# Shaping a minibinder interface, mutant by mutant

The target is the Activator of Hsp90 ATPase homologue 1/2-like C-terminal domain-containing protein from Planococcaceae.

Target sequence: MTAEITKNPTGYNATFNRYFEHSPEQVWAMLTDNRKIHRWFSGLQMEEEGELGHLSLEMGHGQKKEFPITEYKKGEVLAFEWGDDHVHFELAPEGQGTRVKMVETLPDITGQTPKDVAGWHVALDIMEAILDGHGIERTSEWERWYPEYKRLFESMGVDFA

Starting minibinder sequence: GKPLTKEEYEKAEKELKEFIQNRGGELEEKLKKLKEEGSKKQVISPMEFAFIKSQAFEKAKKVPLEEGKKLADEFIKELYEIYKKR

In silico complex, binder last:
Amino acid sequence: MTAEITKNPTGYNATFNRYFEHSPEQVWAMLTDNRKIHRWFSGLQMEEEGELGHLSLEMGHGQKKEFPITEYKKGEVLAFEWGDDHVHFELAPEGQGTRVKMVETLPDITGQTPKDVAGWHVALDIMEAILDGHGIERTSEWERWYPEYKRLFESMGVDFA
Amino acid sequence: GKPLTKEEYEKAEKELKEFIQNRGGELEEKLKKLKEEGSKKQVISPMEFAFIKSQAFEKAKKVPLEEGKKLADEFIKELYEIYKKR
């Protein structure tokens, strides 16, 4: 099931709402512990946790792209800049597991947007699979979901030129 | 002949991933430079960058390391030409 795409006066939101049958502490570790982050996003790294912290993405040759943390509440909220976009994770206990709400704020829609949003869809699938103790083939998952997101954004009348 | 030990296989995989990461970073840098020159070319998103590295790795991982590097490099060069036109 694809993310919910909503339009607002300043751009768009892509909202993922997932239920993981795992504790909030386990899900939080997937977002903040580098040993776990590296399993679902190679090269992405938490450099400094907290409101003044940041994540980084390795770009090769020792260079990194930095993503400042914009909101932080340990175990509950992690938000950070994501290039020109913004990503907001909120975790809440629900039953025996965790309700995961992730919102990507998209000030503009570009040709990269469907790829980036599909990438987050796949990342969430991989996080859940890891917590469940299962493997998932990243390339196959991408090939399944990217066309769906491309069609979704196209159906909204978005010009990718 | 392909019976690598676990350690040898892991070392080859690490080296391949580092090669792909470096070539991907060079791609991003080249595209970023085009954008700064007033080009309307788009920069690769962080998530797309991760996907490109995964695709390059999947194409390259099933052959010997040096051949794998060449396949990954060719794939990334082809992507540069595509993104340069966008």

None of these binders has been made or assayed, so every structure and binding effect here is a computed prediction.

## 1. What does p.Lys35Leu do in a binder loop?

Prediction: The mutant comes out behind the starting design, which remains the current lead. The binder's Lys35 only grazes target Asp84, yet with leucine there is no reliable model of the complex. Losing a positive charge near that acid may matter, but so faint a contact explains little.

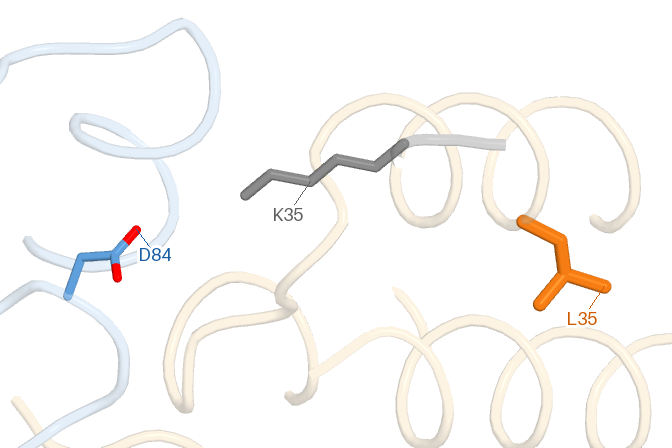
The p.Lys35Leu mutant is overlaid on the starting pose near target Asp84, with the old side chain gray, the new one orange and the target residue blue. Dashes in these pictures mark polar contacts in a single prediction; the description keeps to bonds found in a majority of the models.

## 2. How does p.Ser54Gln affect the second helix?

Prediction: The calculation disfavors it. Binder Ser54 sits just within reach of target Arg138 and Thr139. Glutamine is also polar but considerably longer, so it may be harder to accommodate, although the mutant's placement is too uncertain to show a clash.

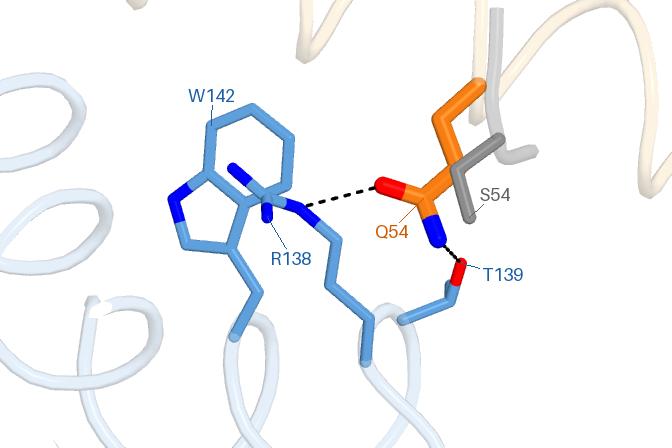
The p.Ser54Gln site is shown with target Arg138, Thr139 and Trp142.

## 3. What follows from p.Glu26Leu/p.Phe49Trp/p.Ser54Gly?

Prediction: The modelled interface deteriorates. In the lead, Glu26 on the first helix hydrogen-bonds to target His61, while Phe49 on the second rests against target Leu57 and Met59. Leucine cannot make that hydrogen bond, tryptophan needs more room, and glycine at 54 may loosen the helix. No dependable binding pose emerges, and any of these changes could be responsible.

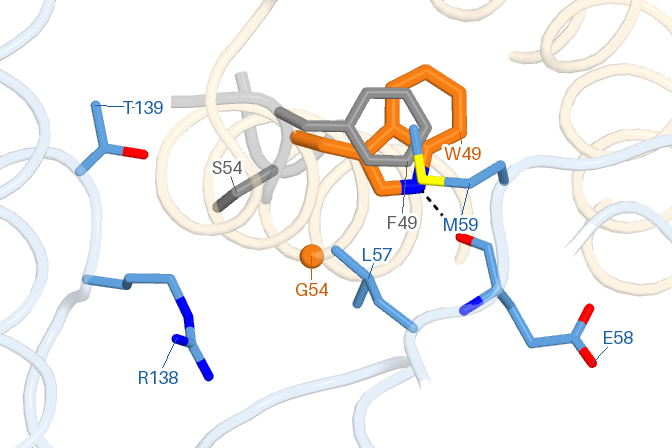
The p.Phe49Trp/p.Ser54Gly mutations appear with target Leu57, Met59, Arg138 and Thr139.

## 4. How does p.Phe49Ala/p.Phe51Tyr/p.Arg86Ser fare?

Prediction: Computed binding is reduced, and the binder's position becomes unclear. Alanine removes the ring that meets target Leu57 and Met59, and tyrosine adds a hydroxyl to the ring touching target Trp142. Serine at the binder's C-terminus removes a positive charge near target Lys115, but any relief from repulsion appears to be outweighed.

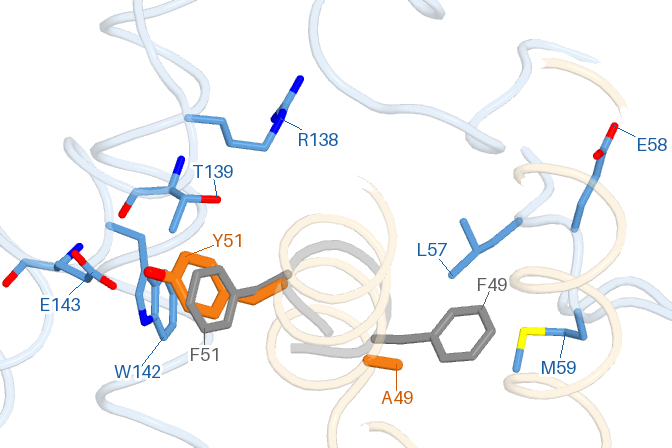
The p.Phe49Ala/p.Phe51Tyr mutations are laid onto the starting pose beside target Leu57, Met59 and Trp142.

## 5. What is the effect of p.Gly25Ile/p.Gln42Tyr/p.Arg86Tyr?

Prediction: This combination is disfavored by the calculation. Gly25, in the binder's first helix, skims target Met59, and the binder's loop residue Gln42 lightly brushes target Gln112 and Ala161. Larger side chains could in principle extend those contacts, and tyrosine at 86 removes the charge near target Lys115. The model, however, finds no convincing fit to reveal what they do.

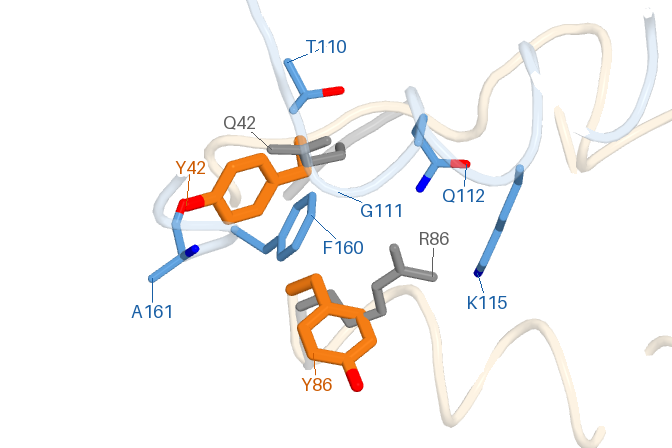
The p.Gln42Tyr/p.Arg86Tyr mutations are overlaid on the starting pose with target Gln112, Lys115 and Ala161.

## 6. What does p.Phe49Tyr do on its own?

Prediction: It falls behind the current lead. Binder Phe49 lies against the hydrophobic side chains of target Leu57 and Met59, and adding just a hydroxyl leaves the complex poorly defined. A plausible reason is that a polar group is costly to bury here without a hydrogen-bonding partner.

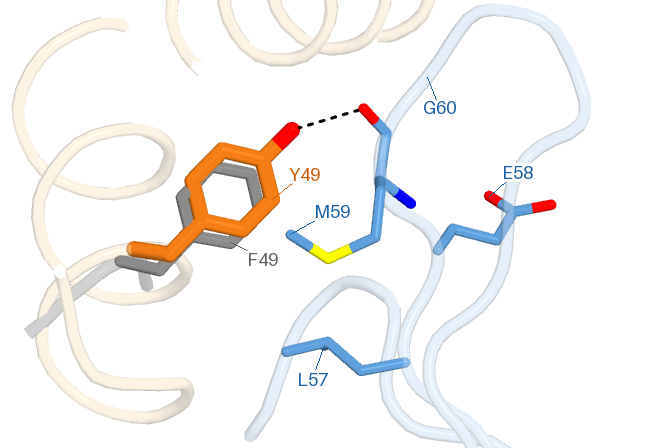
The p.Phe49Tyr site is shown with target Leu57, Glu58, Met59 and Gly60.

## 7. How does the interface respond to p.Ser45Pro/p.Phe49Ile/p.Phe51Val?

Prediction: It deteriorates in the model, with no trustworthy pose. Binder Ser45, just ahead of the second helix, hydrogen-bonds to target Asp116, and proline has no donor to offer. The other mutations replace the rings facing target Leu57, Met59 and Trp142 with smaller, branched side chains. Their individual effects cannot be separated.

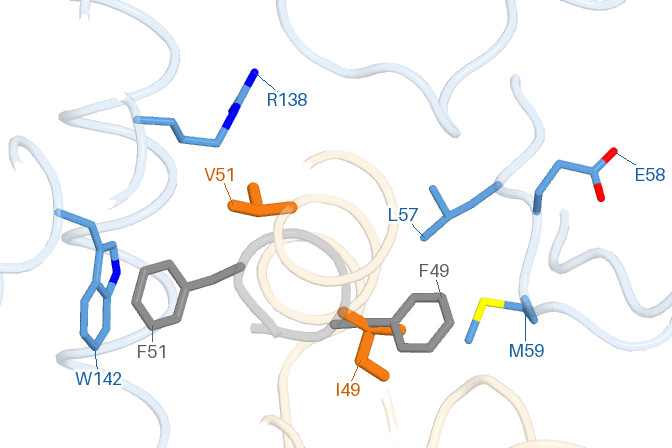
The p.Phe49Ile/p.Phe51Val mutations appear with target Leu57, Met59, Arg138 and Trp142.

## 8. Where does p.Gln21Glu/p.Glu26Lys/p.Pro46Ala rank?

Prediction: It comes out behind the lead. On the binder's first helix, the mutations put an acid beside target Glu58 and reverse the charge of a residue that hydrogen-bonds to target His61. On the second, alanine replaces the proline ring nestled against target Phe67 and Trp82. Each is a possible cost, but the mutant's geometry is too uncertain to choose among them.

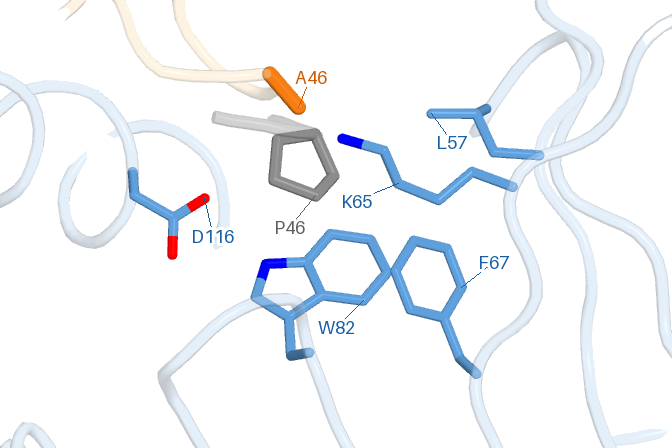
The p.Pro46Ala mutation is laid onto the starting pose near target Phe67 and Trp82.

## 9. What happens with p.Val43Ser/p.Pro46Trp/p.Glu58Lys?

Prediction: Binding is expected to weaken, and the model cannot place the binder with confidence. Its loop residue Val43 hardly reaches target Gln112, whereas Pro46 sits against target Phe67 and Trp82, where tryptophan may be too bulky. Lysine at binder position 58 could complement nearby target Glu137, but no benefit shows in this combination.

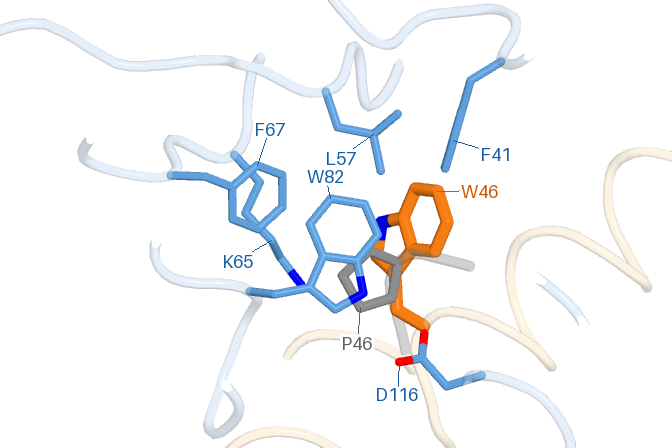
The p.Pro46Trp mutation is overlaid on the starting pose among target Phe41, Phe67 and Trp82.

## 10. How does p.Ser45His/p.Phe51Met/p.Ser54Tyr compare?

Prediction: The calculation disfavors this mutant. Rings replace the binder's small serines, one hydrogen-bonded to target Asp116 and the other near target Arg138 and Thr139. Flexible methionine replaces the phenylalanine against target Trp142. Crowding is a reasonable guess, though there is no reliable structure to confirm it.

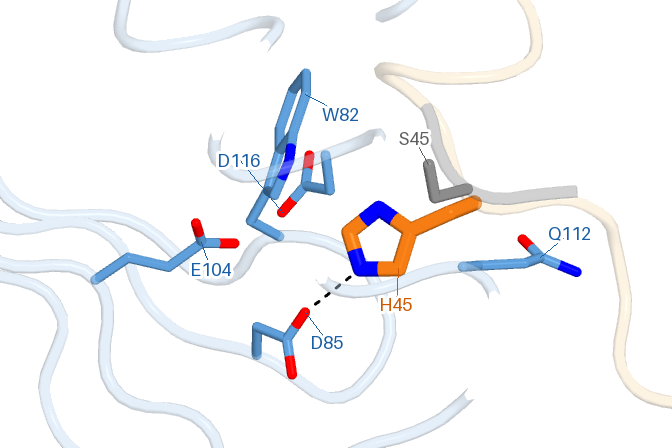
The p.Ser45His site is shown with target Trp82, Gln112 and Asp116.

## 11. What comes of p.Glu28Asp/p.Glu58Ala/p.Arg86Gln?

Prediction: Modelled binding is reduced, so the starting design is still the current lead. The mutations at binder positions 58 and 86 remove like charges near target Glu137 and Lys115. Aspartate, however, shortens binder Glu28, which touches target Met59 and forms a salt bridge with target Lys65. Lost reach may outweigh reduced repulsion, but the new pose is unresolved.

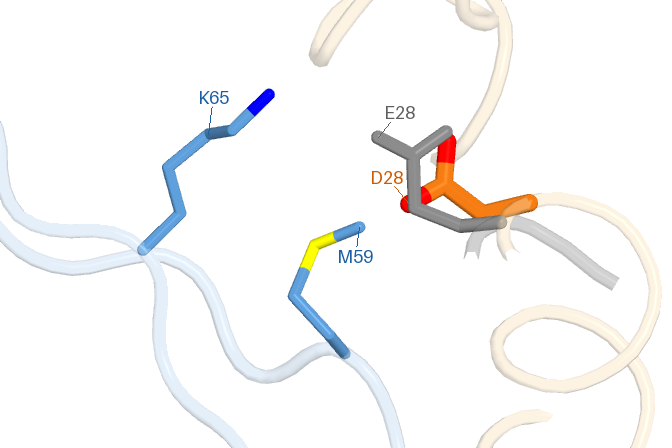
The p.Glu28Asp site appears with target Met59 and Lys65.

## 12. What does p.Ala50Asp change?

Prediction: The modelled interface improves, and this mutant becomes the current lead. Ala50, on the binder's second helix, contacts only target Phe41. Aspartate keeps that contact and reaches target Leu57, hydrogen-bonds to Ser42 and the backbone of Gly43, and forms a salt bridge with Arg138. Alanine apparently leaves this partly polar site underused.

The binder also shifts. Its Asp73 backbone hydrogen-bonds to target His61 and its Tyr80 meets target Met59 and Gln63, while its Gln21 and Asn22 let go of target Glu58 and His61, respectively.

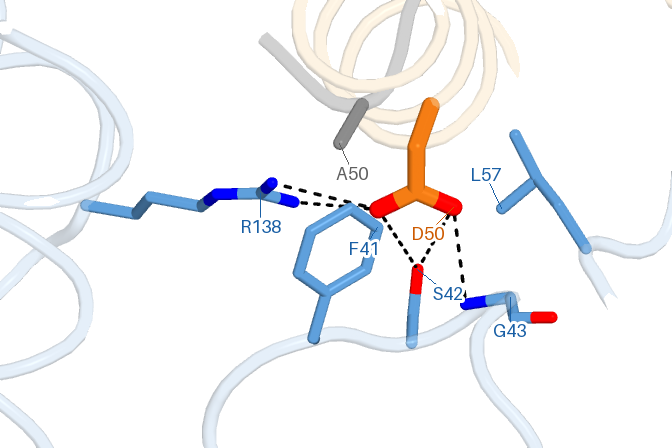
The p.Ala50Asp site is shown with target Phe41, Ser42, Gly43, Leu57 and Arg138.

## 13. What about p.Phe51Asp at the neighboring position?

Prediction: It comes out far behind the new lead. Binder Phe51 lies against target Arg138, Thr139 and Trp142, and with aspartate no credible arrangement is found. Despite the nearby arginine, this position seems to need a nonpolar surface to set against the tryptophan.

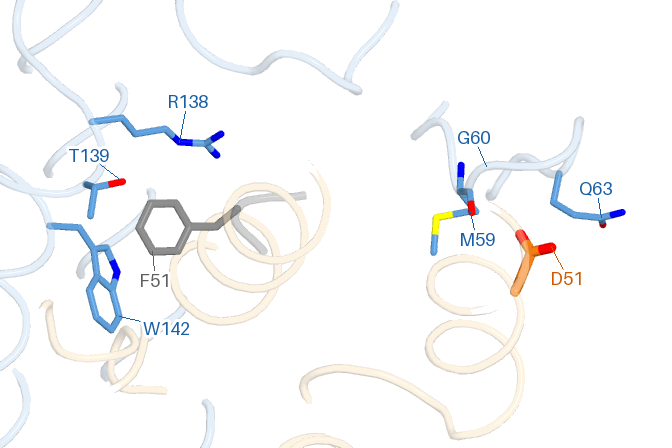
The p.Phe51Asp mutant is laid onto the lead's pose with target Arg138, Thr139 and Trp142.

## 14. What difference does p.Glu48Asp make?

Prediction: Computed binding is sharply reduced. Glu48, on the binder's second helix, forms a salt bridge with target Lys115. Aspartate keeps the charge but is a methylene shorter and less suited to helices. Either property could matter, and the mutant's placement is too doubtful to tell.

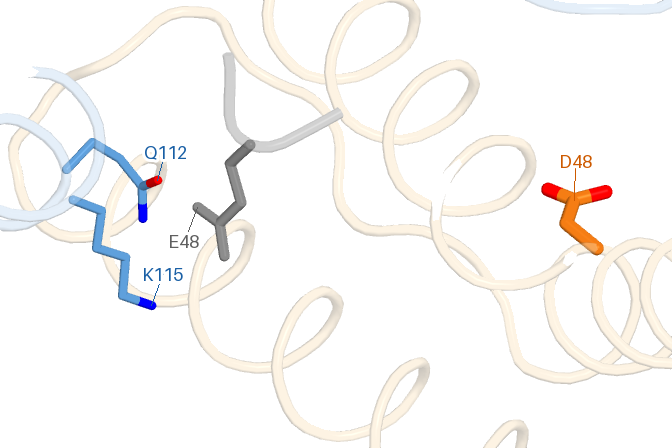
The p.Glu48Asp mutant is overlaid on the lead's pose beside target Gln112 and Lys115.

## 15. How does p.Asp50Thr perform?

Prediction: It is disfavored, and the lead keeps Asp50. Threonine still touches target Phe41 but gives up the contact with Leu57, the hydrogen bonds to Ser42 and Gly43, and the salt bridge with Arg138. Like alanine, it seems to engage too little of the site.

As the pose shifts, binder Gln21 picks up target Glu58 and Gly60. Binder Phe51, Asp73 and Tyr80 lose their respective contacts with target Thr139, His61 and Met59.

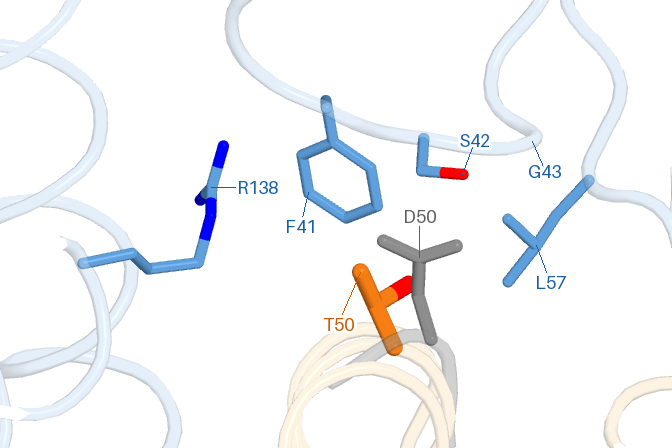
The p.Asp50Thr site appears with target Phe41, Ser42, Gly43, Leu57 and Arg138.

## 16. What results from p.Phe51Ile?

Prediction: The calculation favors it, so Ile51 joins Asp50 in the current lead. Isoleucine retains the contacts with target Arg138 and Trp142 but leaves Thr139. That threonine now touches binder Gln55 and hydrogen-bonds to binder Glu58, while binder Glu48 settles against target Lys115. A smaller hydrophobic side chain may let the surrounding helix fit more closely.

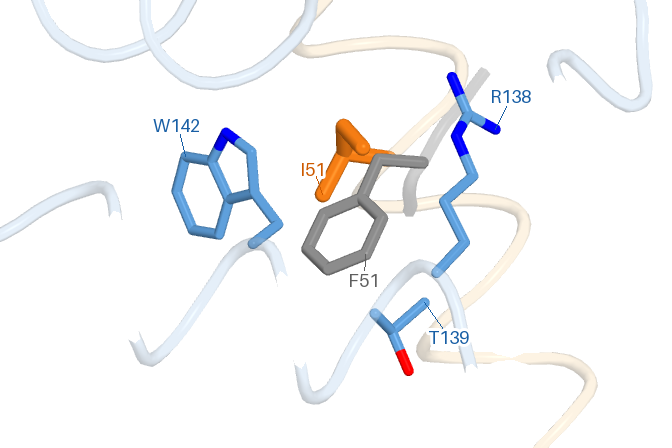
The p.Phe51Ile site is shown with target Arg138, Thr139 and Trp142.

## 17. Where does p.Ile44Met/p.Asp50Phe/p.Ile51Leu stand?

Prediction: It comes out ahead, and all three mutations pass into the current lead. Binder Phe50 gives up aspartate's salt bridge and its contact with target Leu57, but lies against target Phe41 and Arg138, both suitable neighbors for an aromatic ring. Binder Leu51 keeps target Trp142 and trades Arg138 for Gly119. In the binder's loop, position 44 stays peripheral, grazing target Lys65 instead of Gln112.

The pose moves, returning binder Gln21 and Asn22 to target Glu58 and His61. Binder Ser45 loses a hydrogen bond to target Gln112, and binder Met47 and Glu48 lose their packing against target Trp82 and Lys115. No single mutation can be credited with the gain.

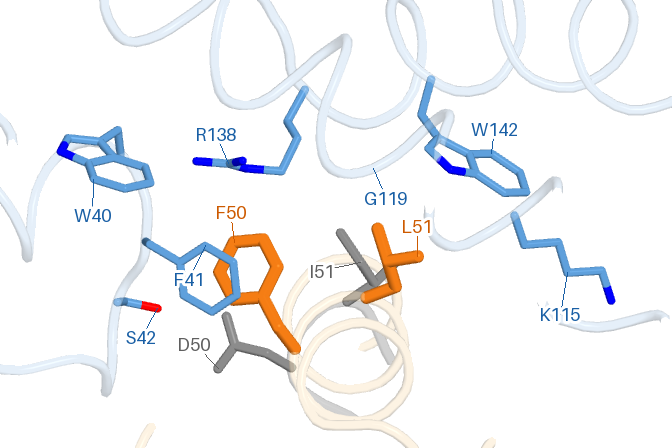
The p.Asp50Phe/p.Ile51Leu mutations appear with target Phe41, Gly119, Arg138 and Trp142.

## 18. What does p.Gln21Glu do by itself?

Prediction: The modelled interface deteriorates, and the lead retains Gln21. This binder glutamine touches target Glu58 and Gly60, whereas glutamate holds no lasting contact, perhaps because target Glu58 repels it. Binder Asn22 and Glu26 also lose their hydrogen bonds to target His61. New contacts from binder Phe50, Lys53 and Glu58, to target Ser42, the Glu58 backbone and Thr139 respectively, apparently do not compensate.

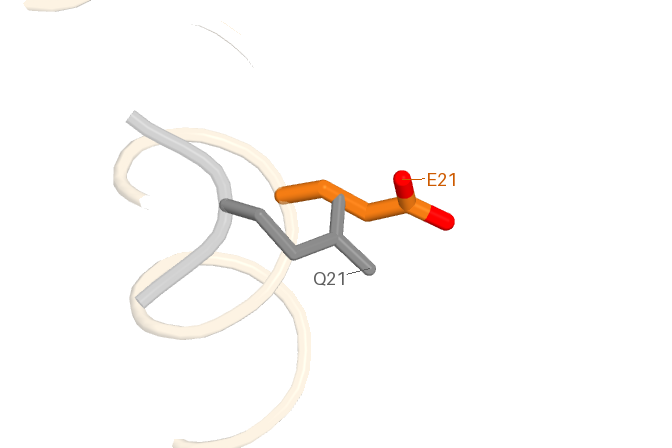
The p.Gln21Glu site is shown with the previous binder laid onto the mutant's pose.

## Which design ranks highest?

Mutant 17 is the overall best, far ahead of the start in the prediction and with a confidently modelled interface. Its net changes are p.Ile44Met/p.Ala50Phe/p.Phe51Leu.

Final sequence: GKPLTKEEYEKAEKELKEFIQNRGGELEEKLKKLKEEGSKKQVMSPMEFFLIKSQAFEKAKKVPLEEGKKLADEFIKELYEIYKKR

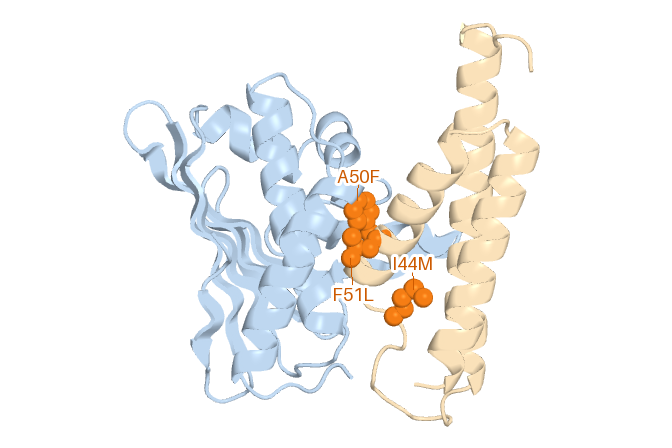
The whole final complex is shown with the target pale blue, the binder pale orange and the side chains that differ from the start as orange spheres.

## What does this target want from a binder?

The predictions favor a hydrophobic core at the start of the binder's second helix. Pro46 meets target Phe67, Trp82 and Gly83, and Met47 meets target Phe41, Asp116, Gly119 and Trp120. Phe49 covers target Leu57 and Met59, where even tyrosine is disfavored.

Binder position 50 does best with a side chain that reaches both target Phe41 and Arg138. Aspartate is favored over alanine and threonine, while phenylalanine serves in the best design, though it is only assessed alongside other mutations. Position 51 suits a medium-sized hydrophobic residue against target Trp142: isoleucine or, in combination, leucine.

Polar contacts surround this core. On the binder's first helix, neutral Gln21 lies beside target Glu58, Asn22 and Glu26 hydrogen-bond to target His61, and Glu28 pairs with target Lys65. In the binder's loop, Gln42 and Ser45 hydrogen-bond to target Asp84 and Asp116, respectively.

The calculations argue most strongly against aspartate at binder position 48 or 51. They also disfavor glutamate at 21, leucine at 35 and glutamine at 54. Every combination that replaces binder Glu26, Glu28, Ser45 or Pro46 falls behind, so keeping those residues is the cautious choice, even though their separate contributions are unknown.